Design review: a nanobody against a BrnT family toxin from Sphaerochaeta

The target was a BrnT family toxin from Sphaerochaeta, and the sequence used may be one domain of the full protein. BrnT proteins are the toxin half of a bacterial toxin-antitoxin pair. The binder was a nanobody of 117 residues, changed by a few substitutions at a time, with each new design compared against the best one so far, called the parent sequence here. Everything below, structures and outcomes alike, came from a structure prediction model, and no experiment has tested it.

Target sequence: MYTWDPEKSKKNKKKHGFSFEDIADVFDDPNLLDWADWEHSTLEETRYQCIGRHGIYLVIMIAYTDRNGVIRIISAREASPREKKAYYEYEEKRR

Starting nanobody sequence: QVQLQESGGGLVQAGGSLRLSCAASGSIFYPHEMGWYRQAPGKQRELVAVINFLEPYYADSVKGRFTISRDNAKNTVYLQMDSLRPEDTAVYYCNAYRRFRNAADYWGQGTQVTVSS

Backbone model:
């Protein structure tokens, strides 16, 4: 189950070309890589980051929180070259 | 049969250096955030360093002295420990952790590091 701020999703579409709704399927990627964002988490809320595919050609980095199994999307962008490299290396090992 | 295997511990003089290694199976190594924790007698286990696929993170007590790195070809994580102090004496544990989807938490058996004055 996914939630987000509708205004942030609209801003994301203007800035990056996709809304949070457009890329929520990234969380269904069987090759998803995810980790805790140790620098930006607080005692009240742990933040996470992940990288995964949207469709065939896009690799997306998503910042999110998890509240009792409900994922709240904070931001999403195309993965950087370094992030894509990490994702592709994992994907290759799974073949 | 061991999914995480530490090595490199031992006895060293204060100011010296050690390099710990943690070998993992490929299925554990890649989808997991890898890290080192330590536990001194009578104390709680504490984070030393973690490395994801992008950036390392260090406890304040070891910044500038310890370096975590990973060798993806060997499925191995290293902890280079320089300028060792007696208070670094502890059992050091390798950890592999994945939070999303099937959260999993793997620990090695630990390797003893003893720093003498």
């Amino acid at each position: 189950m996914y939630t987000w701020d509708p205004e942030k999703s609209k801003k994301n579409k203007k800035k990056h070309g996709f809304s949070f709704e457009d890329i929520a399927d990234v969380f269904d990627d069987p090759n998803l890589l995810d980790w805790a964002d140790w620098e930006h988490s607080t005692l009240e809320e742990t933040r996470y980051q992940c990288i995964g595919r949207h469709g065939i050609y896009l690799v997306i980095m998503i910042a999110y929180t998890d509240r009792n199994g409900v994922i709240r999307i904070i931001s999403a962008r195309e993965a950087s070259p370094r992030e894509k490299k990490a994702y592709y290396e994992y994907e290759e090992k799974r073949r | 049969q061991v999914q995480l295997q530490e090595s490199g511990g031992g006895l060293v003089q204060a100011g010296g250096s050690l390099r710990l290694s943690c070998a993992a199976s490929g299925s554990i190594f890649y989808p997991h955030e890898m890290g080192w924790y330590r536990q001194a007698p009578g104390k709680q286990r504490e984070l030393v360093a973690v490395i994801n696929f992008l950036e390392p993170y260090y406890a304040d007590s070891v910044k500038g002295r310890f370096t975590i790195s990973r060798d993806n070809a060997k499925n191995t994580v290293y902890l280079q420990m320089d300028s060792l102090r007696p208070e670094d004496t502890a059992v050091y544990y390798c950890n592999a952790y994945r939070r999303f989807r099937n959260a999993a938490d793997y620990w090695g058996q630990g390797t003893q590091v003893t720093v003498s004055s």

Residues are numbered sequentially along each chain as shown, not by an antibody numbering scheme. The site on the target combined a loop (D29, P30, N31, L32), the strand after it (L33, D34, W35, A36), further strand residues (Y48, M61, Y64, I71) and helical residues (F27, W38, E39, R82, E83, A86, Y90, K93, R94). It was therefore rich in aromatic and greasy surface, with positive charge at R82, K93 and R94 and negative charge at D34, E39 and E83.

In the starting model, all three binding loops of the nanobody took part. In CDR1, Y30 and P31 lay against the target's Y90, and E33 hydrogen-bonded to W38. In CDR2, F53 met L33, L54 met W35, R82 and E83, E55 formed a salt bridge with R82, and Y57 covered W38 and E39. In CDR3, F100 sat among F27, L32, D34 and I71, while the side chain of R101 reached the backbone of D29.

The first design carried V50I in CDR2 and R98Y in CDR3. Predicted affinity was essentially unchanged, and the parent sequence stayed as it was. V50 had rested on the target's W38, and the slightly larger I50 did the same. R98 had only been near D34 and Y90, and Y98 made no lasting contact. The binder shifted in the model: H32 gained contacts with L33 and D34, while E33 lost its packing against W38 and R99 lost Y48. These gains and losses may have offset each other.

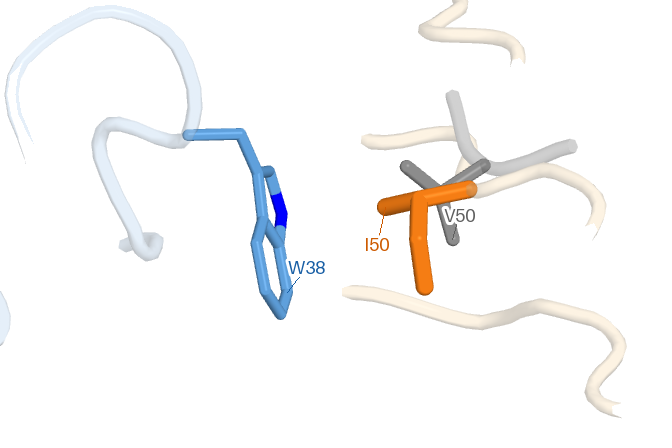
Close-up of V50I, with the old side chain in gray, the new one in orange and the target's W38 in blue. Dashes in these pictures mark polar contacts in a single prediction; the discussion ignores those that don't recur across predictions.

The next design combined F53L and L54R in CDR2 with R98F in CDR3. The modelled interface deteriorated severely, and none of the three was kept. F53 had covered L33, and L54 had lain against W35, R82 and E83 while its backbone hydrogen-bonded to R82. With the substitutions in place, the model could not settle on a way for the binder to sit. One plausible contributor is that L54R brought a positive charge towards the target's R82, but the three changes were never separated.

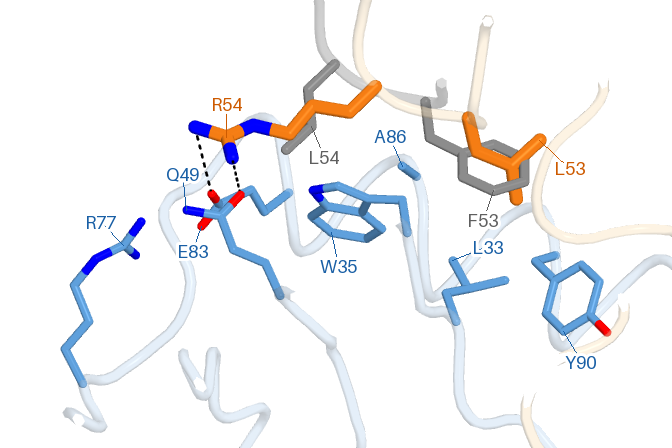
Close-up of F53L and L54R, with target residues including L33, W35, E83, A86 and Y90.

P31D in CDR1 and L54I in CDR2 were then introduced together. Predicted affinity increased, and both became part of the parent sequence. P31 had touched Y90, whereas D31 formed a salt bridge with R94, a sensible pairing of opposite charges. I54 kept W35, E83 and the backbone hydrogen bond to R82. Around them, E33 exchanged its contacts with W38 for a hydrogen bond to the backbone of A36, and F53 and R70 both gained contacts with Y90. The new salt bridge is an attractive explanation, but the pair was not split, so neither substitution can claim the gain alone.

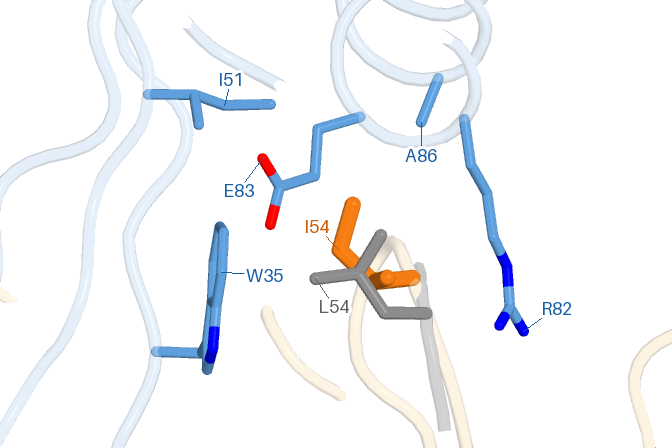
Close-up of L54I, with the target's W35, R82, E83 and A86 among the residues drawn.

R101S, in CDR3, was tried by itself. The modelled interface deteriorated, and R101 was retained. In the parent sequence its side chain hydrogen-bonded to the backbone of P30 and L32 and lay against P30, despite sitting near the like-charged R94. S101 made no lasting contact. Serine is polar but much shorter, so it probably could not reach the loop.

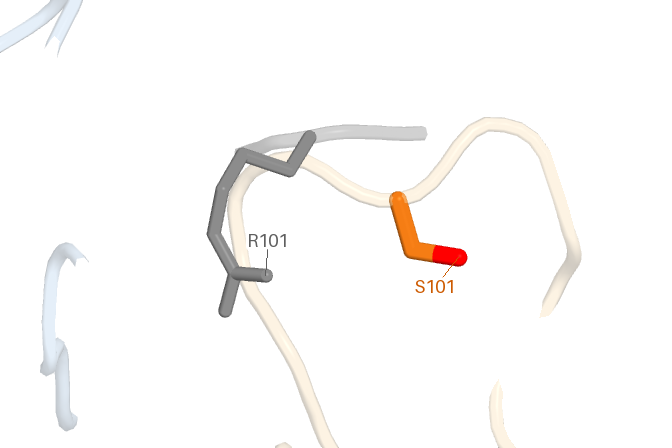
Close-up of R101S, with the old binder laid onto the new pose; no target residue is close enough to be drawn.

The same arginine was changed again in a design pairing Y30L with R101V. This too lowered predicted affinity, and the parent sequence did not change. L30 kept K93 but gave up Y90 and R94. V101 still touched P30, yet, having no polar group, it could not replace the hydrogen bonds to the loop backbone. R98 picked up hydrogen bonds to Y90 and the backbone of L32, which evidently did not compensate. Because R101S had already failed alone, the loss of R101 probably mattered here, though the share due to Y30L is unknown.

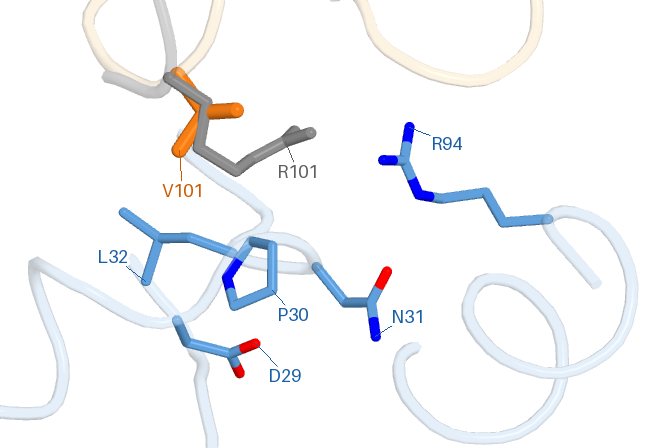
Close-up of R101V, with the target's loop residues D29, P30, N31 and L32, and R94.

F100I tested the large aromatic residue in CDR3. Predicted affinity stayed level, and F100 was kept. Phenylalanine had touched F27, L32, D34, Y64 and I71, and isoleucine touched the same five, with an added backbone hydrogen bond to D34. The pocket seemed to accept another bulky, greasy side chain, without needing an aromatic ring at that point.

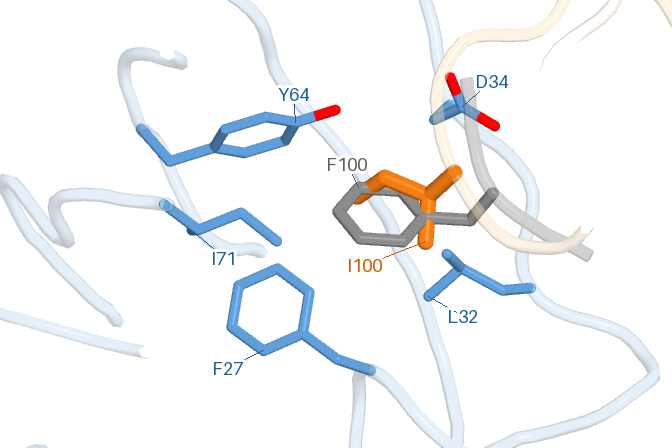
Close-up of F100I, with the target's F27, L32, D34, Y64 and I71.

F29G removed a whole side chain from CDR1. The modelled interface became worse, and the substitution was dropped. F29 had been only marginally close to Y90, so little direct contact was at stake. Its neighbours changed more: D31 lost R94, E33 lost its hydrogen bond to the backbone of A36, and R70 lost Y90. The bulk of F29 may have helped to support the loop from within, although the contacts cannot prove it.

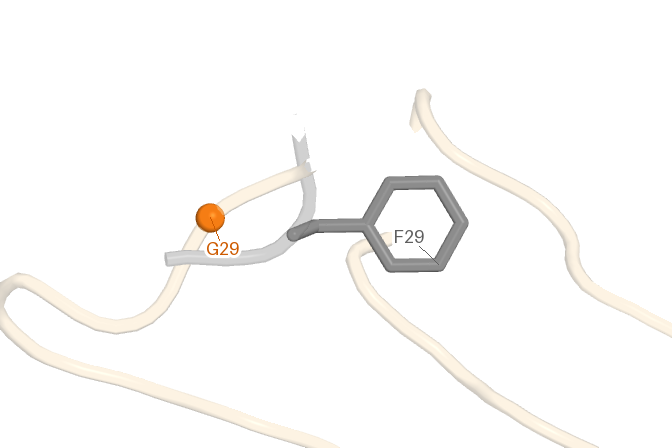
Close-up of F29G; no target residue is close enough to be drawn.

Y57M replaced the CDR2 tyrosine that covered W38 and E39. Predicted affinity fell sharply, and Y57 stayed. The model no longer found a dependable placement for the binder, so there were no new contacts to compare. Methionine is greasy and fairly long but not aromatic, and it may be a poor substitute for a ring against the target's tryptophan.

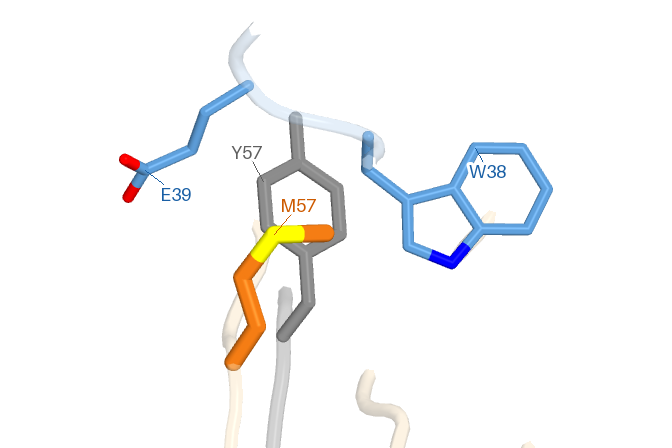
Close-up of Y57M, with the target's W38 and E39.

The following design joined Y30S, R98G and R101V. The interface collapsed in the model, a large loss, and nothing was carried forward. Y30 had lain against Y90, K93 and R94, R98 had been near D34, and R101 had held the loop backbone. All three lost most of their side chain or its polar reach, and no settled arrangement remained. R101V with Y30L had cost less, so the severity here probably owed something to Y30S, R98G or both.

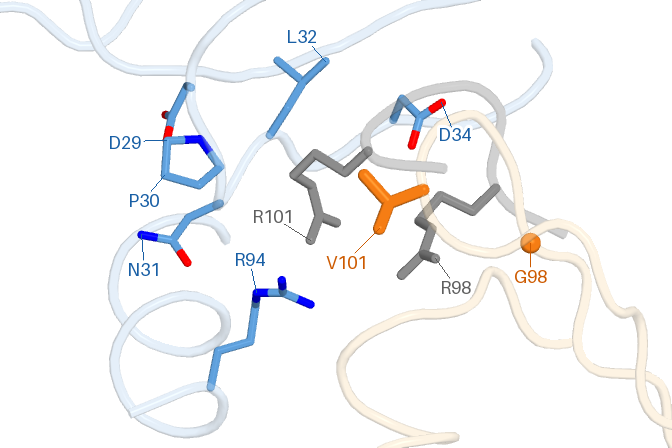
Close-up of R98G and R101V, with target residues including D29, P30, L32, D34 and R94.

E33Q was a small change in CDR1, exchanging a negative side chain for a neutral one of similar size. Predicted affinity rose, and Q33 entered the parent sequence. Both side chains lay against W35 and hydrogen-bonded to the backbone of A36. The only other change noted was E55 coming near the like-charged E39, which should not help. The contacts therefore do not explain the gain; shedding a negative charge while staying polar is a possible reason.

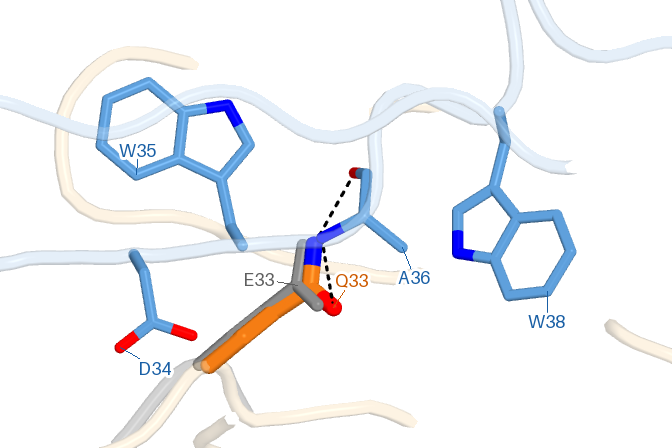
Close-up of E33Q, with the target's D34, W35, A36 and W38.

Y30R returned to the edge of CDR1. The modelled interface improved, and R30 was adopted. This was not an obvious result: R30 kept Y90 but lost its packing on K93 and R94, and its positive charge sat close to that of R94. Meanwhile D31 let go of R94 and moved to Y90, both touching it and hydrogen-bonding to it, and R101 also gained a hydrogen bond to Y90. F53 and R70 lost their contacts with that tyrosine. The new polar contacts around Y90 may have outweighed the charge clash.

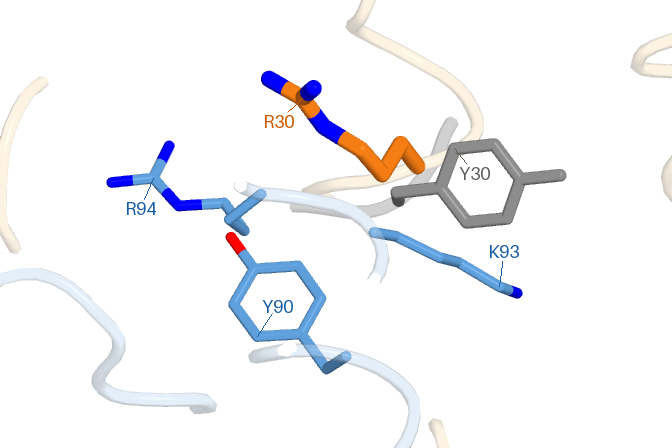
Close-up of Y30R, with the target's Y90, K93 and R94.

Q33M tested the newly placed glutamine. Predicted affinity dropped by a large margin, and Q33 was kept. Methionine still lay against W35, but the hydrogen bond to the backbone of A36 was gone. Since methionine has similar length but cannot make that bond, the position seems to need a polar side chain as well as packing.

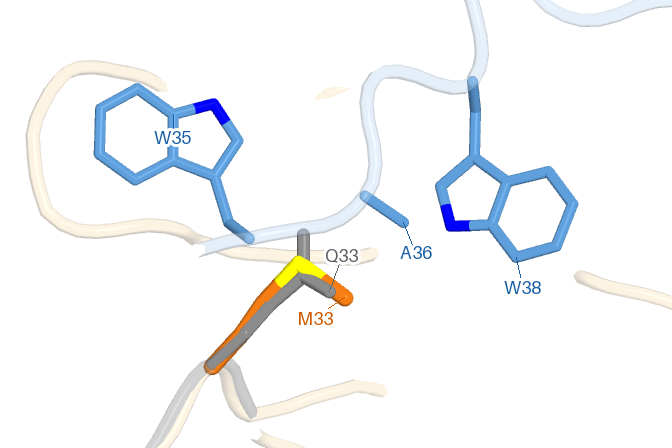
Close-up of Q33M, with the target's W35, A36 and W38.

A three-part design then brought in R30I, F53P and R99P, one in each binding loop. It gave a better predicted interface, and all three were carried forward. I30 kept Y90 and removed the like charge near R94. P53 kept L33 and W35. R99 had formed a salt bridge with D66 and a backbone hydrogen bond to D34; P99 instead lay against D34, W35 and Y48. Nearby, Y97 reached A36, R98 touched D34, and the backbone of R101 bonded to D34, while I54 lost R82 and F100 lost Y64. Trading a charged side chain for a compact, greasy one beside W35 and Y48 may have helped, but the three effects cannot be separated.

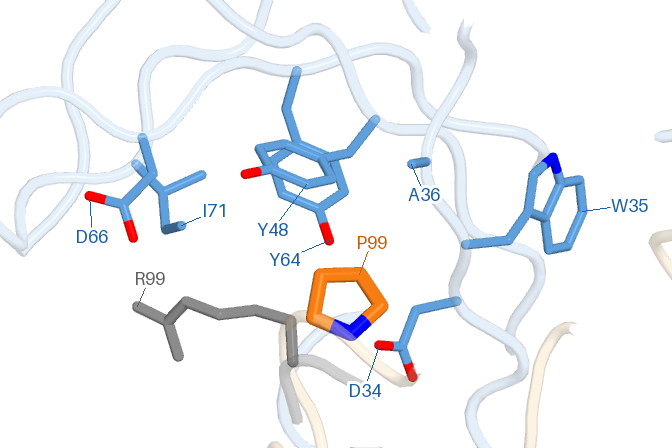
Close-up of R99P, with the target's D34, W35, Y48 and D66 among the residues drawn.

Y57G removed the CDR2 tyrosine's side chain altogether. The modelled interface worsened, and the parent sequence kept Y57. The contacts with W38 and E39 vanished, as expected when glycine offers nothing to cover them. Y57M had fared even worse, though in an earlier parent sequence, and the contacts do not show why. Both results agree that losing the aromatic side chain was costly.

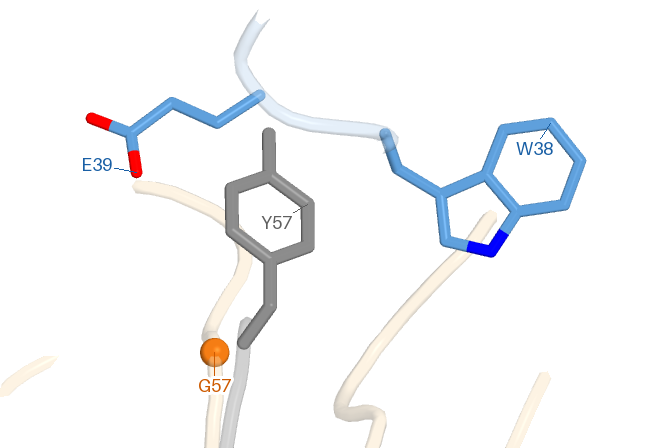
Close-up of Y57G, with the target's W38 and E39.

Y97F took only the hydroxyl group from a CDR3 tyrosine. Predicted affinity decreased, and Y97 remained. Both rings lay against A36 and Y48, and the contacts show no hydrogen bond that was lost. The hydroxyl seems to have been useful in some way, but the model gives no clear reason.

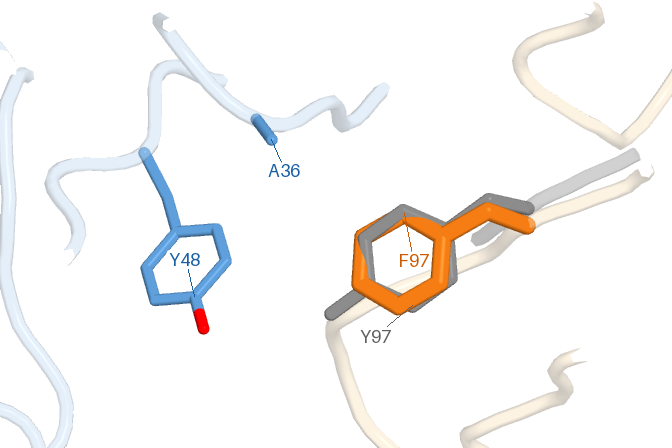
Close-up of Y97F, with the target's A36 and Y48.

F100S went back to the aromatic residue at the centre of CDR3. The result was a steep fall in predicted affinity, and F100 stayed. S100 lost F27, L32, D34 and I71 together, along with the backbone hydrogen bond to D34. Y97 gained a hydrogen bond to Y48 and R98 a salt bridge with D34, but these did not make up the difference. A small polar side chain was probably unable to fill a greasy pocket.

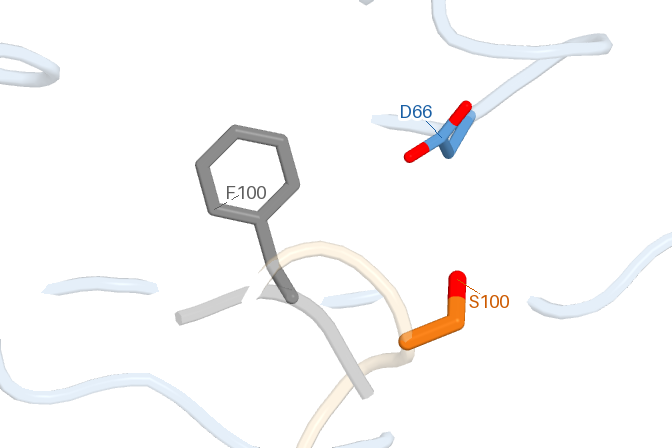
Close-up of F100S, with the old binder laid onto the new pose and the target's D66.

P53L revisited the tip of CDR2. Predicted affinity improved, and L53 replaced P53 in the parent sequence. Proline had lain against L33 and W35; leucine kept L33 and exchanged W35 for Y90. Its longer greasy side chain may suit the space between L33 and Y90 better.

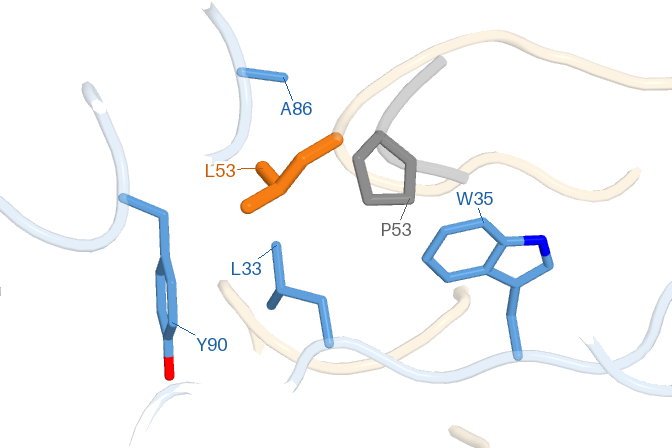
Close-up of P53L, with the target's L33, W35, A86 and Y90.

The last design combined L53P, which undid the previous step, with F100V. The modelled interface deteriorated badly, and neither was kept. P53 went back to L33 and W35. V100 lost F27, L32, D34 and I71 and met Y48 and D66 instead. Y37 lost a hydrogen bond to W38, and R101 lost the backbone of L32, while D31 regained its salt bridge with R94. P53 had been workable in an earlier parent sequence, so F100V was probably the heavier burden, perhaps because valine is too small to fill the pocket.

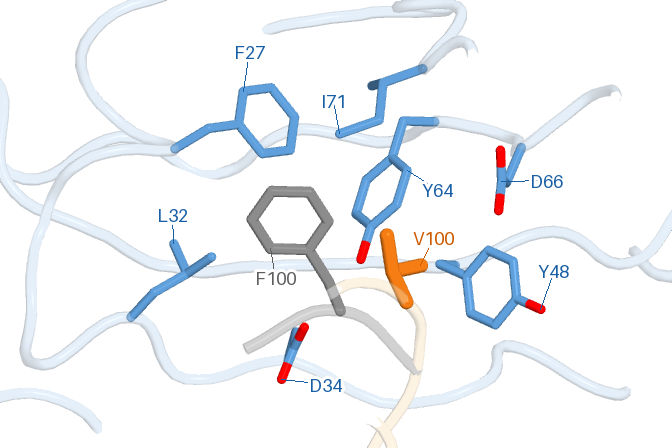
Close-up of F100V, with target residues including F27, L32, D34, Y48, D66 and I71.

The best design overall was therefore the one completed by P53L. It differed from the start by Y30I, P31D, E33Q, F53L, L54I and R99P, and its predicted affinity was far higher than that of the starting nanobody.

Final nanobody sequence: QVQLQESGGGLVQAGGSLRLSCAASGSIFIDHQMGWYRQAPGKQRELVAVINLIEPYYADSVKGRFTISRDNAKNTVYLQMDSLRPEDTAVYYCNAYRPFRNAADYWGQGTQVTVSS

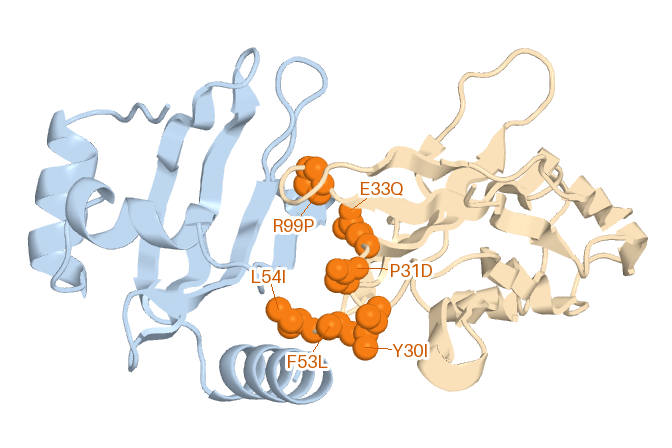
The whole final complex, with the target in pale blue, the binder in pale orange and the side chains that differ from the start as orange spheres.

For this target, the predictions favored a binder that covers the aromatic surface and also holds the nearby backbone. Position 100 carried much of the interface: it needs a bulky, greasy side chain for the pocket around F27, L32 and I71. Phenylalanine and isoleucine served equally well, while serine, and probably valine, did not. Position 57 should stay tyrosine over W38 and E39, and position 97 should stay tyrosine beside A36 and Y48. R101 is worth keeping for its grip on the target's loop backbone. Position 33 wants a neutral, polar side chain that packs on W35 and bonds to the backbone of A36; glutamine was favored over both glutamate and methionine.

Other lessons are less certain. Leucine was favored over proline at position 53, near L33 and Y90. D31 with I54, and I30 with P99, appeared in successful combinations, so their separate value is unproven. Arginine at 30 also did well alone, which shows that this edge, near Y90, tolerates different side chains. F29 is best left in place, although it hardly meets the target. The predictions advise against small side chains in the greasy pocket, against losing the polar groups that reach the target's backbone, and, more tentatively, against a positive charge at position 54 near R82.